# Designing an antibody Fv against an Asgard ferredoxin:thioredoxin reductase

This site on an Asgard-group ferredoxin:thioredoxin reductase mixes acidic loops, exposed backbone and hydrophobic patches. A binder has to cover the nonpolar surface while replacing the hydrogen bonds that polar groups lose when water is displaced. Nothing here was made or assayed; all structures and binding effects were computed.

Target sequence: MKEKTAEDVSKYVKQVADKRGWILHPNDDGTLDMLVDGLKDYYNRVGYFNCPCRDSYEDMKFDRDIMCPCDYAQPDIDEFGRCYCALFLDPDFDFKVEIEMIPERRPEEKW

Starting Fv: VH: QVQLQQSGPDVVRPGVSVKISCKGSGYPLILYTIHWVKQSHAKSLEWIGVISPSRDKAKYNQKFKGKAAITVDKSSSTAYLELARLTSEDSAIYYCASLNPFLDMSYWGQGTSVTVSS VL: DIVLTQSPATLSVTPGDSVSLSCRASQTVRSKLHWYQQKSHESPRLLIKYVSQRLSGIPSRFSGSGSGTDFTLSINSVETEDFGMYFCQQDRRHITTFGAGTKLELK

This is the structural model for those sequences.
Amino acid sequence: MKEKTAEDVSKYVKQVADKRGWILHPNDDGTLDMLVDGLKDYYNRVGYFNCPCRDSYEDMKFDRDIMCPCDYAQPDIDEFGRCYCALFLDPDFDFKVEIEMIPERRPEEKW
Amino acid sequence: QVQLQQSGPDVVRPGVSVKISCKGSGYPLILYTIHWVKQSHAKSLEWIGVISPSRDKAKYNQKFKGKAAITVDKSSSTAYLELARLTSEDSAIYYCASLNPFLDMSYWGQGTSVTVSS
Amino acid sequence: DIVLTQSPATLSVTPGDSVSLSCRASQTVRSKLHWYQQKSHESPRLLIKYVSQRLSGIPSRFSGSGSGTDFTLSINSVETEDFGMYFCQQDRRHITTFGAGTKLELK
């Protein structure tokens, strides 16, 4: 397994956002750096990208739906303007609105 | 500067209930996922359960089902632990904690002492 | 339920001693084993996450090791501020348990 740098992960999430028509969370307060560092450390330890804001089973079979970008990202962005961890946003996301937690789409049995 | 502020100590009689609050602040992006932990006189830590405003249901340690009820008020960023039908065995310090090791988050409230006295 | 067994219950040492604290899980916790310190009259503090990863600001004299079911917290050259309780914690499968703790105290 090839170790990834923060730059590698930054590039990856930018490519995902560009391909899907999303934008990344602004890094005004270091939030993007925090998410990128978490994704990098997790990948280098476990071997895949997991949602930073959901518990991992550390088993790809159980975590496939929450591998970043997760299966729930597009519906969440369509409905709420953001994915669960707010890494990916709708291009028109209004940052003047207080960021609230969004409802969990993951089936309850996988909580 | 994430902070979790808990309600003050309670001294109660057996058989009643108590409700402890845990108010969070300093979270522009942190998911408000709150764990509750009991620390008994013997210093041991027992996990009670966890709640997130993103999920309709708290998840509990089986030992505390029927004893503990965990809720959250999204609008005030406050989680609650209610303990029912108190006995002397419920006398302990109760902590709330926001834990996400993935993102290096380990924030603990100051603890709330509950004393059940006959 | 996964049971975490910590040993010894109490460890009496002189500053400068090197010590190892044991945590054994009743079933594999993969890498989801974490270590906390709790000093007198304080809330617990996360020292080491995922077996061996020190949090920022934790002195390098603390290290974690192990795999599967057997885990160790090592403190190389104990300092006076290190006395207190040490707990292991697992969160495999979204269920959290703690060990009963090891008390590190001045001899």
């Amino acid at each position: 397994m090839k170790e990834k740098t923060a730059e590698d992960v930054s590039k990856y999430v930018k490519q995902v956002a560009d391909k899907r028509g999303w934008i990344l969370h602004p890094n005004d307060d270091g939030t993007l750096d925090m998410l990128v560092d978490g994704l990098k450390d997790y990948y280098n330890r476990v071997g895949y990208f997991n949602c930073p804001c959901r518990d991992s089973y550390e088993d790809m079979k159980f975590d496939r739906d929450i591998m970043c970008p997760c299966d729930y990202a597009q519906p969440d962005i369509d409905e709420f303007g953001r994915c669960y961890c707010a890494l990916f946003l709708d291009p028109d996301f209004d940052f003047k609105v207080e960021i609230e937690m969004i409802p969990e789409r993951r089936p309850e049995e996988k909580w | 500067q994430v902070q979790l502020q808990q309600s003050g100590p309670d001294v109660v009689r057996p058989g009643v209930s108590v409700k402890i609050s845990c108010k969070g602040s300093g979270y522009p992006l942190i998911l408000y996922t709150i764990h509750w932990v009991k620390q008994s006189h013997a210093k041991s830590l027992e996990w009670i359960g966890v709640i997130s405003p993103s999920r309709d249901k708290a998840k509990y340690n089986q030992k505390f089902k029927g004893k503990a009820a965990i809720t959250v008020d999204k609008s005030s960023s406050t989680a609650y632990l209610e303990l029912a039908r108190l006995t002397s065995e419920d006398s302990a310090i109760y902590y709330c904690a926001s834990l996400n090791p993935f993102l290096d988050m380990s924030y603990w409230g100051q603890g709330t002492s509950v004393t059940v006295s006959s | 339920d996964i049971v975490l067994t910590q040993s010894p219950a109490t460890l009496s040492v002189t500053p400068g001693d090197s010590v190892s604290l044991s945590c054994r899980a009743s079933q594999t916790v993969r890498s989801k084993l974490h270590w906390y310190q709790q000093k007198s009259h304080e809330s617990p503090r996360l020292l080491i996450k995922y077996v061996s990863q020190r949090l920022s600001g934790i002195p390098s004299r603390f290290s974690g090791s192990g795999s599967g079911t057997d885990f160790t917290l090592s403190i190389n050259s104990v300092e006076t501020e290190d006395f207190g309780m040490y707990f292991c914690q697992q969160d495999r499968r979204h269920i959290t348990t703690f060990g009963a703790g090891t008390k590190l105290e001045l001899k």

Numbering is sequential along each chain. Binder residues carry VH or VL, and unprefixed residues are the target's. Each step modified the best design so far and was compared with it; substitutions were carried forward only where stated.

## 1. VH L29T/S52R/L103G and VL Y50W

VH L29 rested against I99, VH S52 grazed Y84 and M101, VH L103 covered M34, L35 and P52, and VL Y50 lay against R45. Predicted affinity diminished sharply. VH R52 formed a salt bridge with E104, but VH R55 lost its own, and the binder shifted. VL W50 still met R45, while neither leucine replacement held a contact. Lost hydrophobic packing probably contributed.

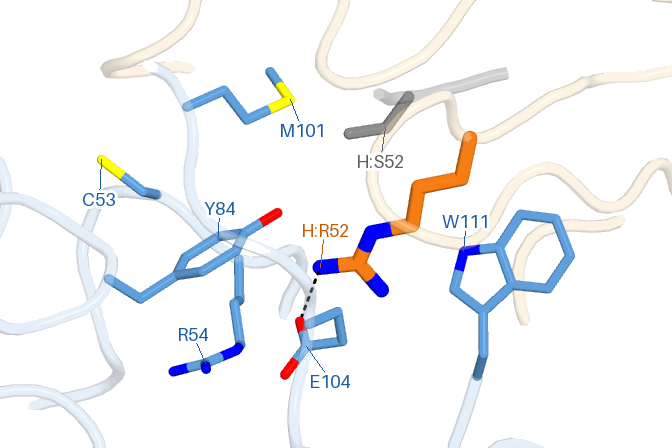
VH S52R near Y84, E104 and W111, with the old side chain gray, the new one orange and target residues blue. Dashes in these pictures mark polar contacts in a single prediction; the description keeps to bonds found in a majority of the models.

## 2. VL S31L

VL S31, in CDR-L1, hydrogen-bonded to R45 and E58. Modelled binding deteriorated. Leucine made no lasting contact, and VL H94 lost two hydrogen bonds to target backbone. A hydrocarbon side chain was presumably a poor partner for two charged residues.

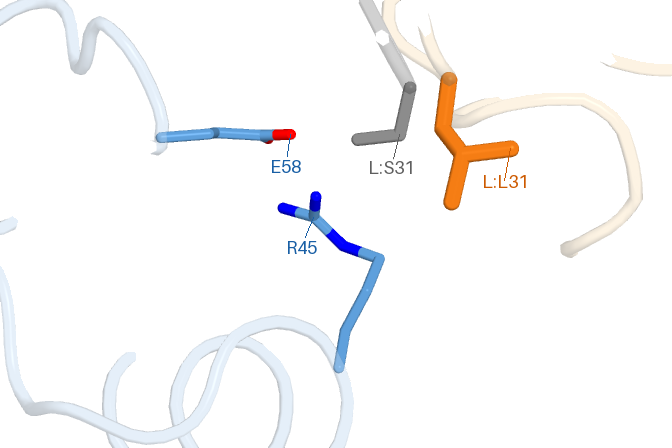
VL S31L beside R45 and E58.

## 3. VL S31T

The same serine, bridging R45 and E58, became threonine. Predicted binding was higher, and the substitution was kept. VL T31 preserved both hydrogen bonds, packed against R45 and bonded to E58 through its own backbone. Threonine likely helped by retaining the hydroxyl while adding a methyl group.

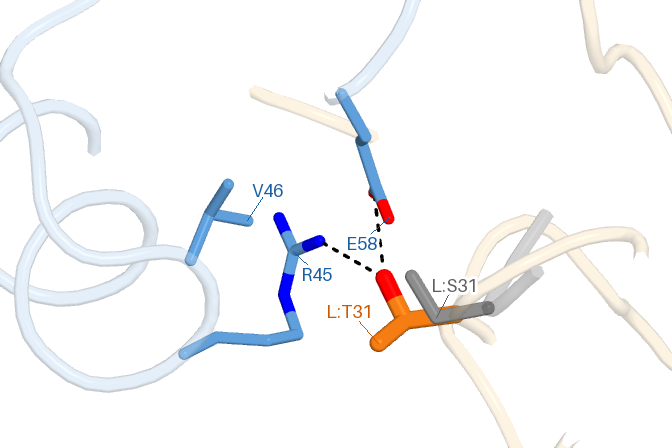
VL S31T with R45, V46 and E58.

## 4. VH K57A

VH K57, in CDR-H2, lay against E108 and formed a salt bridge with it. With alanine there, computed affinity fell. The short side chain no longer reached the target, and VH K59 lost its bond to the W111 backbone. The charge pair appeared to help anchor this loop.

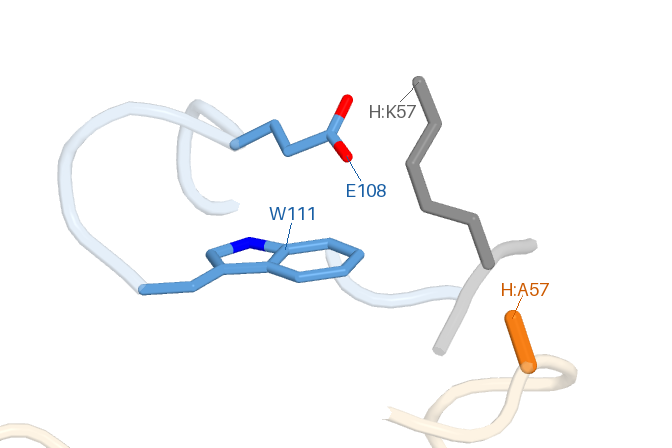
VH K57A near E108 and W111.

## 5. VL Y50F/R93Y/H94L

VL Y50 contacted R45 and VL R93 contacted Y57. VL H94 packed against D55, Y57 and W111 and hydrogen-bonded to the backbones of D55, K110 and W111. The set was predicted to be detrimental to binding. All three replacements kept their packing, but leucine could not reproduce the histidine's hydrogen bonds, a plausible cause. VH L103 also slipped off M34 and L35.

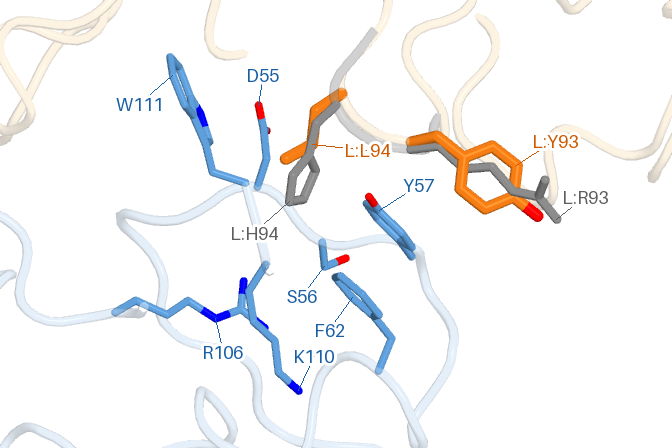
VL H94L/R93Y with D55, Y57, K110 and W111.

## 6. VH N100I/F102M and VL K32Y

In CDR-H3, VH N100 bonded to the P52 backbone, and VH F102 covered G38, L39, Y42, N50 and P52. VL K32 bonded to the S56 backbone and leaned on E58. The predicted outcome was a large loss of affinity. VH I100 lost the hydrogen bond and VH M102 covered less, whereas VL Y32 kept its contacts and added a bond to E58. That pointed toward CDR-H3, without isolating either substitution.

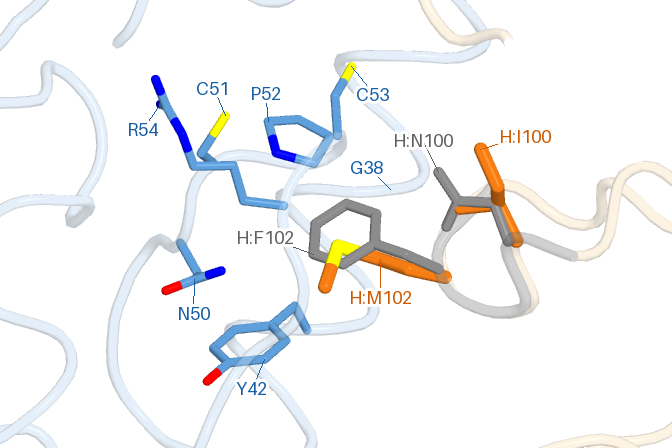
VH F102M/N100I with G38, Y42, N50 and P52.

## 7. VH L31I/Y32H/F102Q

VH L31 packed against M101, which VH Y32 only brushed, and VH F102 occupied the patch around Y42 and P52. Predicted affinity improved, and all three were kept. VH Q102 still packed against G38, Y42 and P52, and added hydrogen bonds to the G38 backbone and to both backbone and side chain of N50. VH H32 reached C53 and bonded to Y84, while VH I31 loosened from M101. Either new polar anchor could have accounted for the gain.

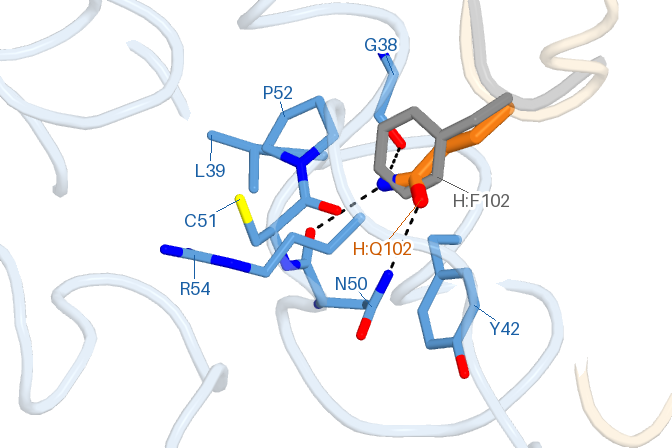
VH F102Q with G38, Y42, N50 and P52.

## 8. VH S54A/R55M/L103I

VH S54 bonded to Y84 and paired backbones with E104. VH R55 lay against E104 and W111 and bonded to the R106 backbone, while VH L103 covered M34, L35 and P52. Modelled binding weakened. The backbone pairing survived, but the bonds to Y84 and R106 disappeared, and VH I103 reached only M34. Any of these losses could have mattered.

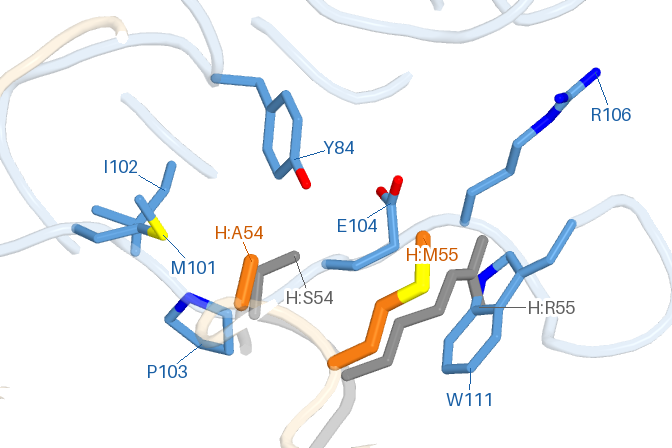
VH S54A/R55M with Y84, E104, R106 and W111.

## 9. VL R30K

VL R30 packed against E58 and bonded to its backbone. Predicted binding was steady. Lysine made the same contacts, suggesting that either long, basic side chain served. Arginine stayed.

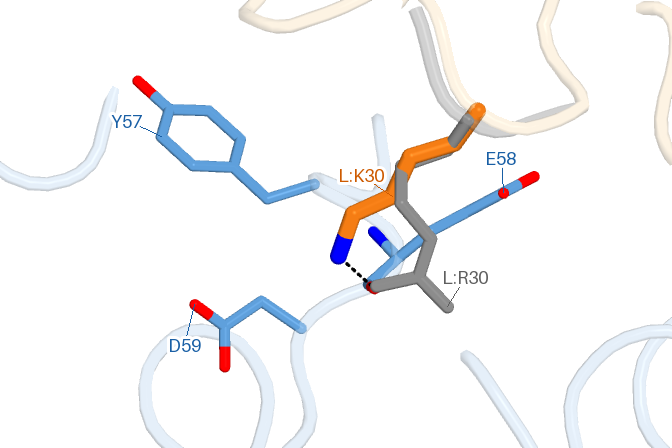
VL R30K with Y57, E58 and D59.

## 10. VH R55W/K59W and VL T31K/Y50D

VH R55 and VH K59 both touched W111 and bonded to the backbones of R106 and W111, respectively. VL T31 bridged R45 and E58, and VL Y50 lay against R45. With these four changes, computed affinity fell. Both tryptophans packed against W111 without those backbone bonds, and VL K31 scarcely reached its neighbours. A new salt bridge from VL D50 to R45 apparently could not compensate.

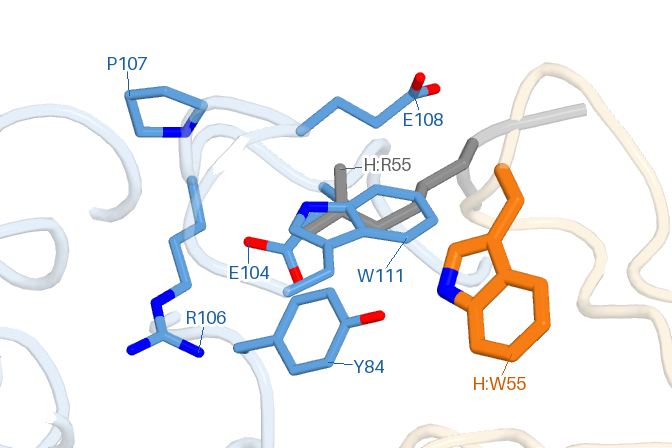
VH R55W with E104, R106 and W111.

## 11. VH I30F/S54T/P101Y/M105Q

VH I30 touched M34, and VH S54 bonded to Y84 and E104 while packing against M101 and P103. VH P101 and VH M105 had no lasting contact. The set was predicted to benefit binding and was kept. VH T54 retained both hydrogen bonds and added packing against I102. VH F30 and VH Y101 held no contact, and VH Q105 only grazed M34. Threonine offered the most visible explanation, but was never tried alone.

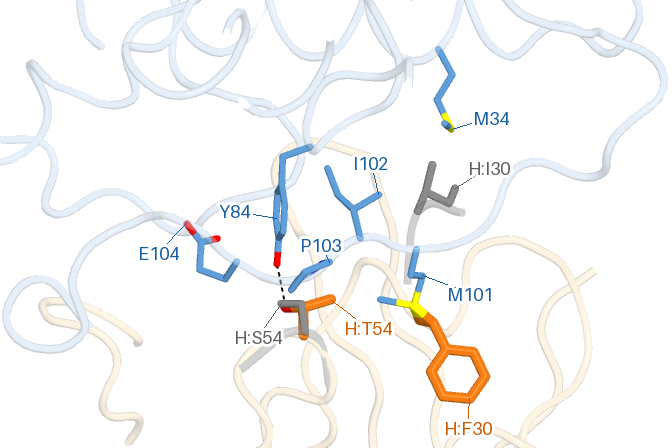
VH S54T/I30F with M34, Y84, I102 and E104.

## 12. VH R55K/A58P/L103I and VL R93Y

VH R55 bonded to the R106 backbone, VH A58 brushed W111, VH L103 covered its hydrophobic patch, and VL R93 met Y57. The predicted outcome was a loss of affinity. VH K55 kept its charge and packing but not the R106 bond, and VH I103 again reached only M34. VH P58 held no contact, while VL Y93 stayed on Y57. Side-chain shape may have mattered at VH 55 and VH 103.

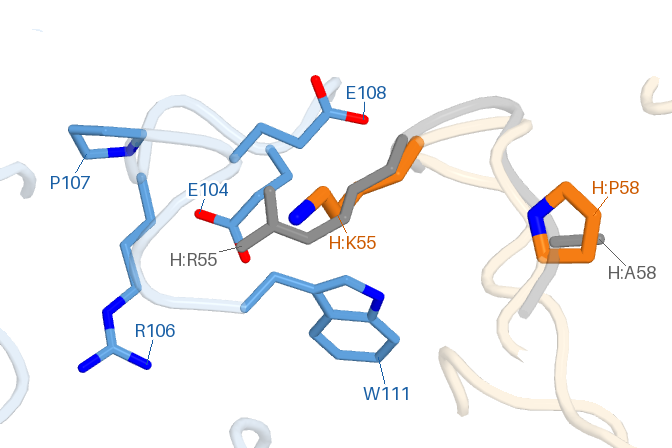
VH R55K/A58P with E104, R106 and W111.

## 13. VL R93M

VL R93, in CDR-L3, packed against Y57. Predicted affinity was retained. Methionine gave up that contact, which therefore seemed dispensable, although a new salt bridge from VL R30 to D59 may have offset the loss. Arginine stayed.

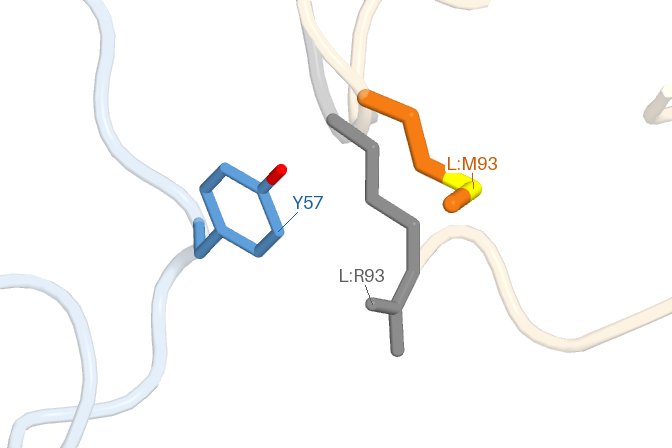
VL R93M beside Y57.

## 14. VH Y101H/D104G and VL R30K/R92H

Neither VH residue held a target contact. VL R30 and VL R92 bonded to the backbones of E58 and Y57, respectively. Modelled binding remained comparable, and the set was not adopted. The VH replacements stayed clear, VL K30 again matched arginine, and VL H92 only brushed Y57, suggesting that the lost bond contributed little.

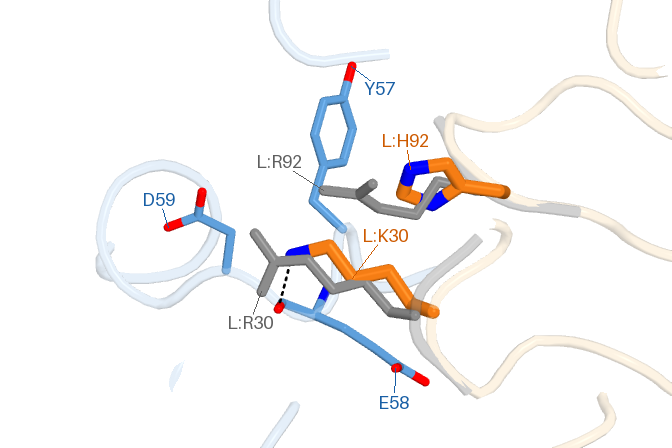
VL R30K/R92H with Y57, E58 and D59.

## 15. VH Y27W/T54N/Q105P and VL T31V

VH Y27 grazed I99 and VH Q105 grazed M34. VH T54 bonded to Y84 and E104, and VL T31 to R45 and E58. Predicted binding was much lower. VH W27 and VH P105 held no contact. VH N54 kept the Y84 bond and gained one to the I102 backbone, but lost the E104 pairing and P103 packing. VL V31, shaped like threonine without its hydroxyl, lost its hydrogen bonds. Disturbing both threonine anchors probably cost the most.

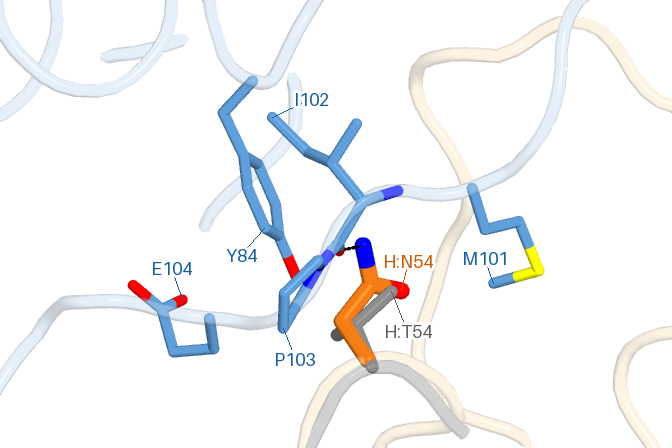
VH T54N with Y84, I102, P103 and E104.

## The final design

The best design overall came from step 11 and carried VH I30F/L31I/Y32H/S54T/P101Y/F102Q/M105Q and VL S31T. It was predicted to bind far better than the starting Fv, with a confidently modelled interface.

Final Fv: VH: QVQLQQSGPDVVRPGVSVKISCKGSGYPLFIHTIHWVKQSHAKSLEWIGVISPTRDKAKYNQKFKGKAAITVDKSSSTAYLELARLTSEDSAIYYCASLNYQLDQSYWGQGTSVTVSS VL: DIVLTQSPATLSVTPGDSVSLSCRASQTVRTKLHWYQQKSHESPRLLIKYVSQRLSGIPSRFSGSGSGTDFTLSINSVETEDFGMYFCQQDRRHITTFGAGTKLELK

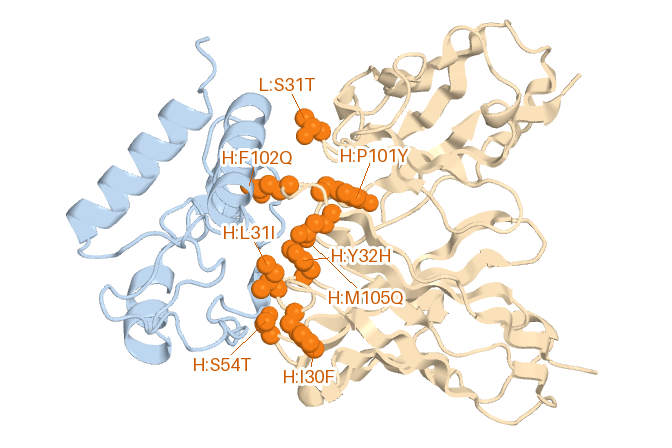
The final complex, with the target pale blue, the binder pale orange and side chains that differ from the start as orange spheres.

## What this target wants

The predictions favored compact hydrogen-bonding side chains that also pack. Single substitutions supported threonine at VL 31, between R45 and E58, and lysine at VH 57, opposite E108.

Grouped substitutions, with less certainty, favored threonine at VH 54 beside Y84, glutamine at VH 102 against G38 and N50, and leucine at VH 103 over M34, L35 and P52. They also supported keeping VH R55, VH K59, VH N100 and VL H94 as partners for exposed backbone. VL 30 accepted lysine, and VL 93 accepted methionine.

The predictions disfavored replacing these polar anchors with hydrophobic side chains, and shortening or reshaping VH L103. A new salt bridge did not rescue designs that gave up established contacts.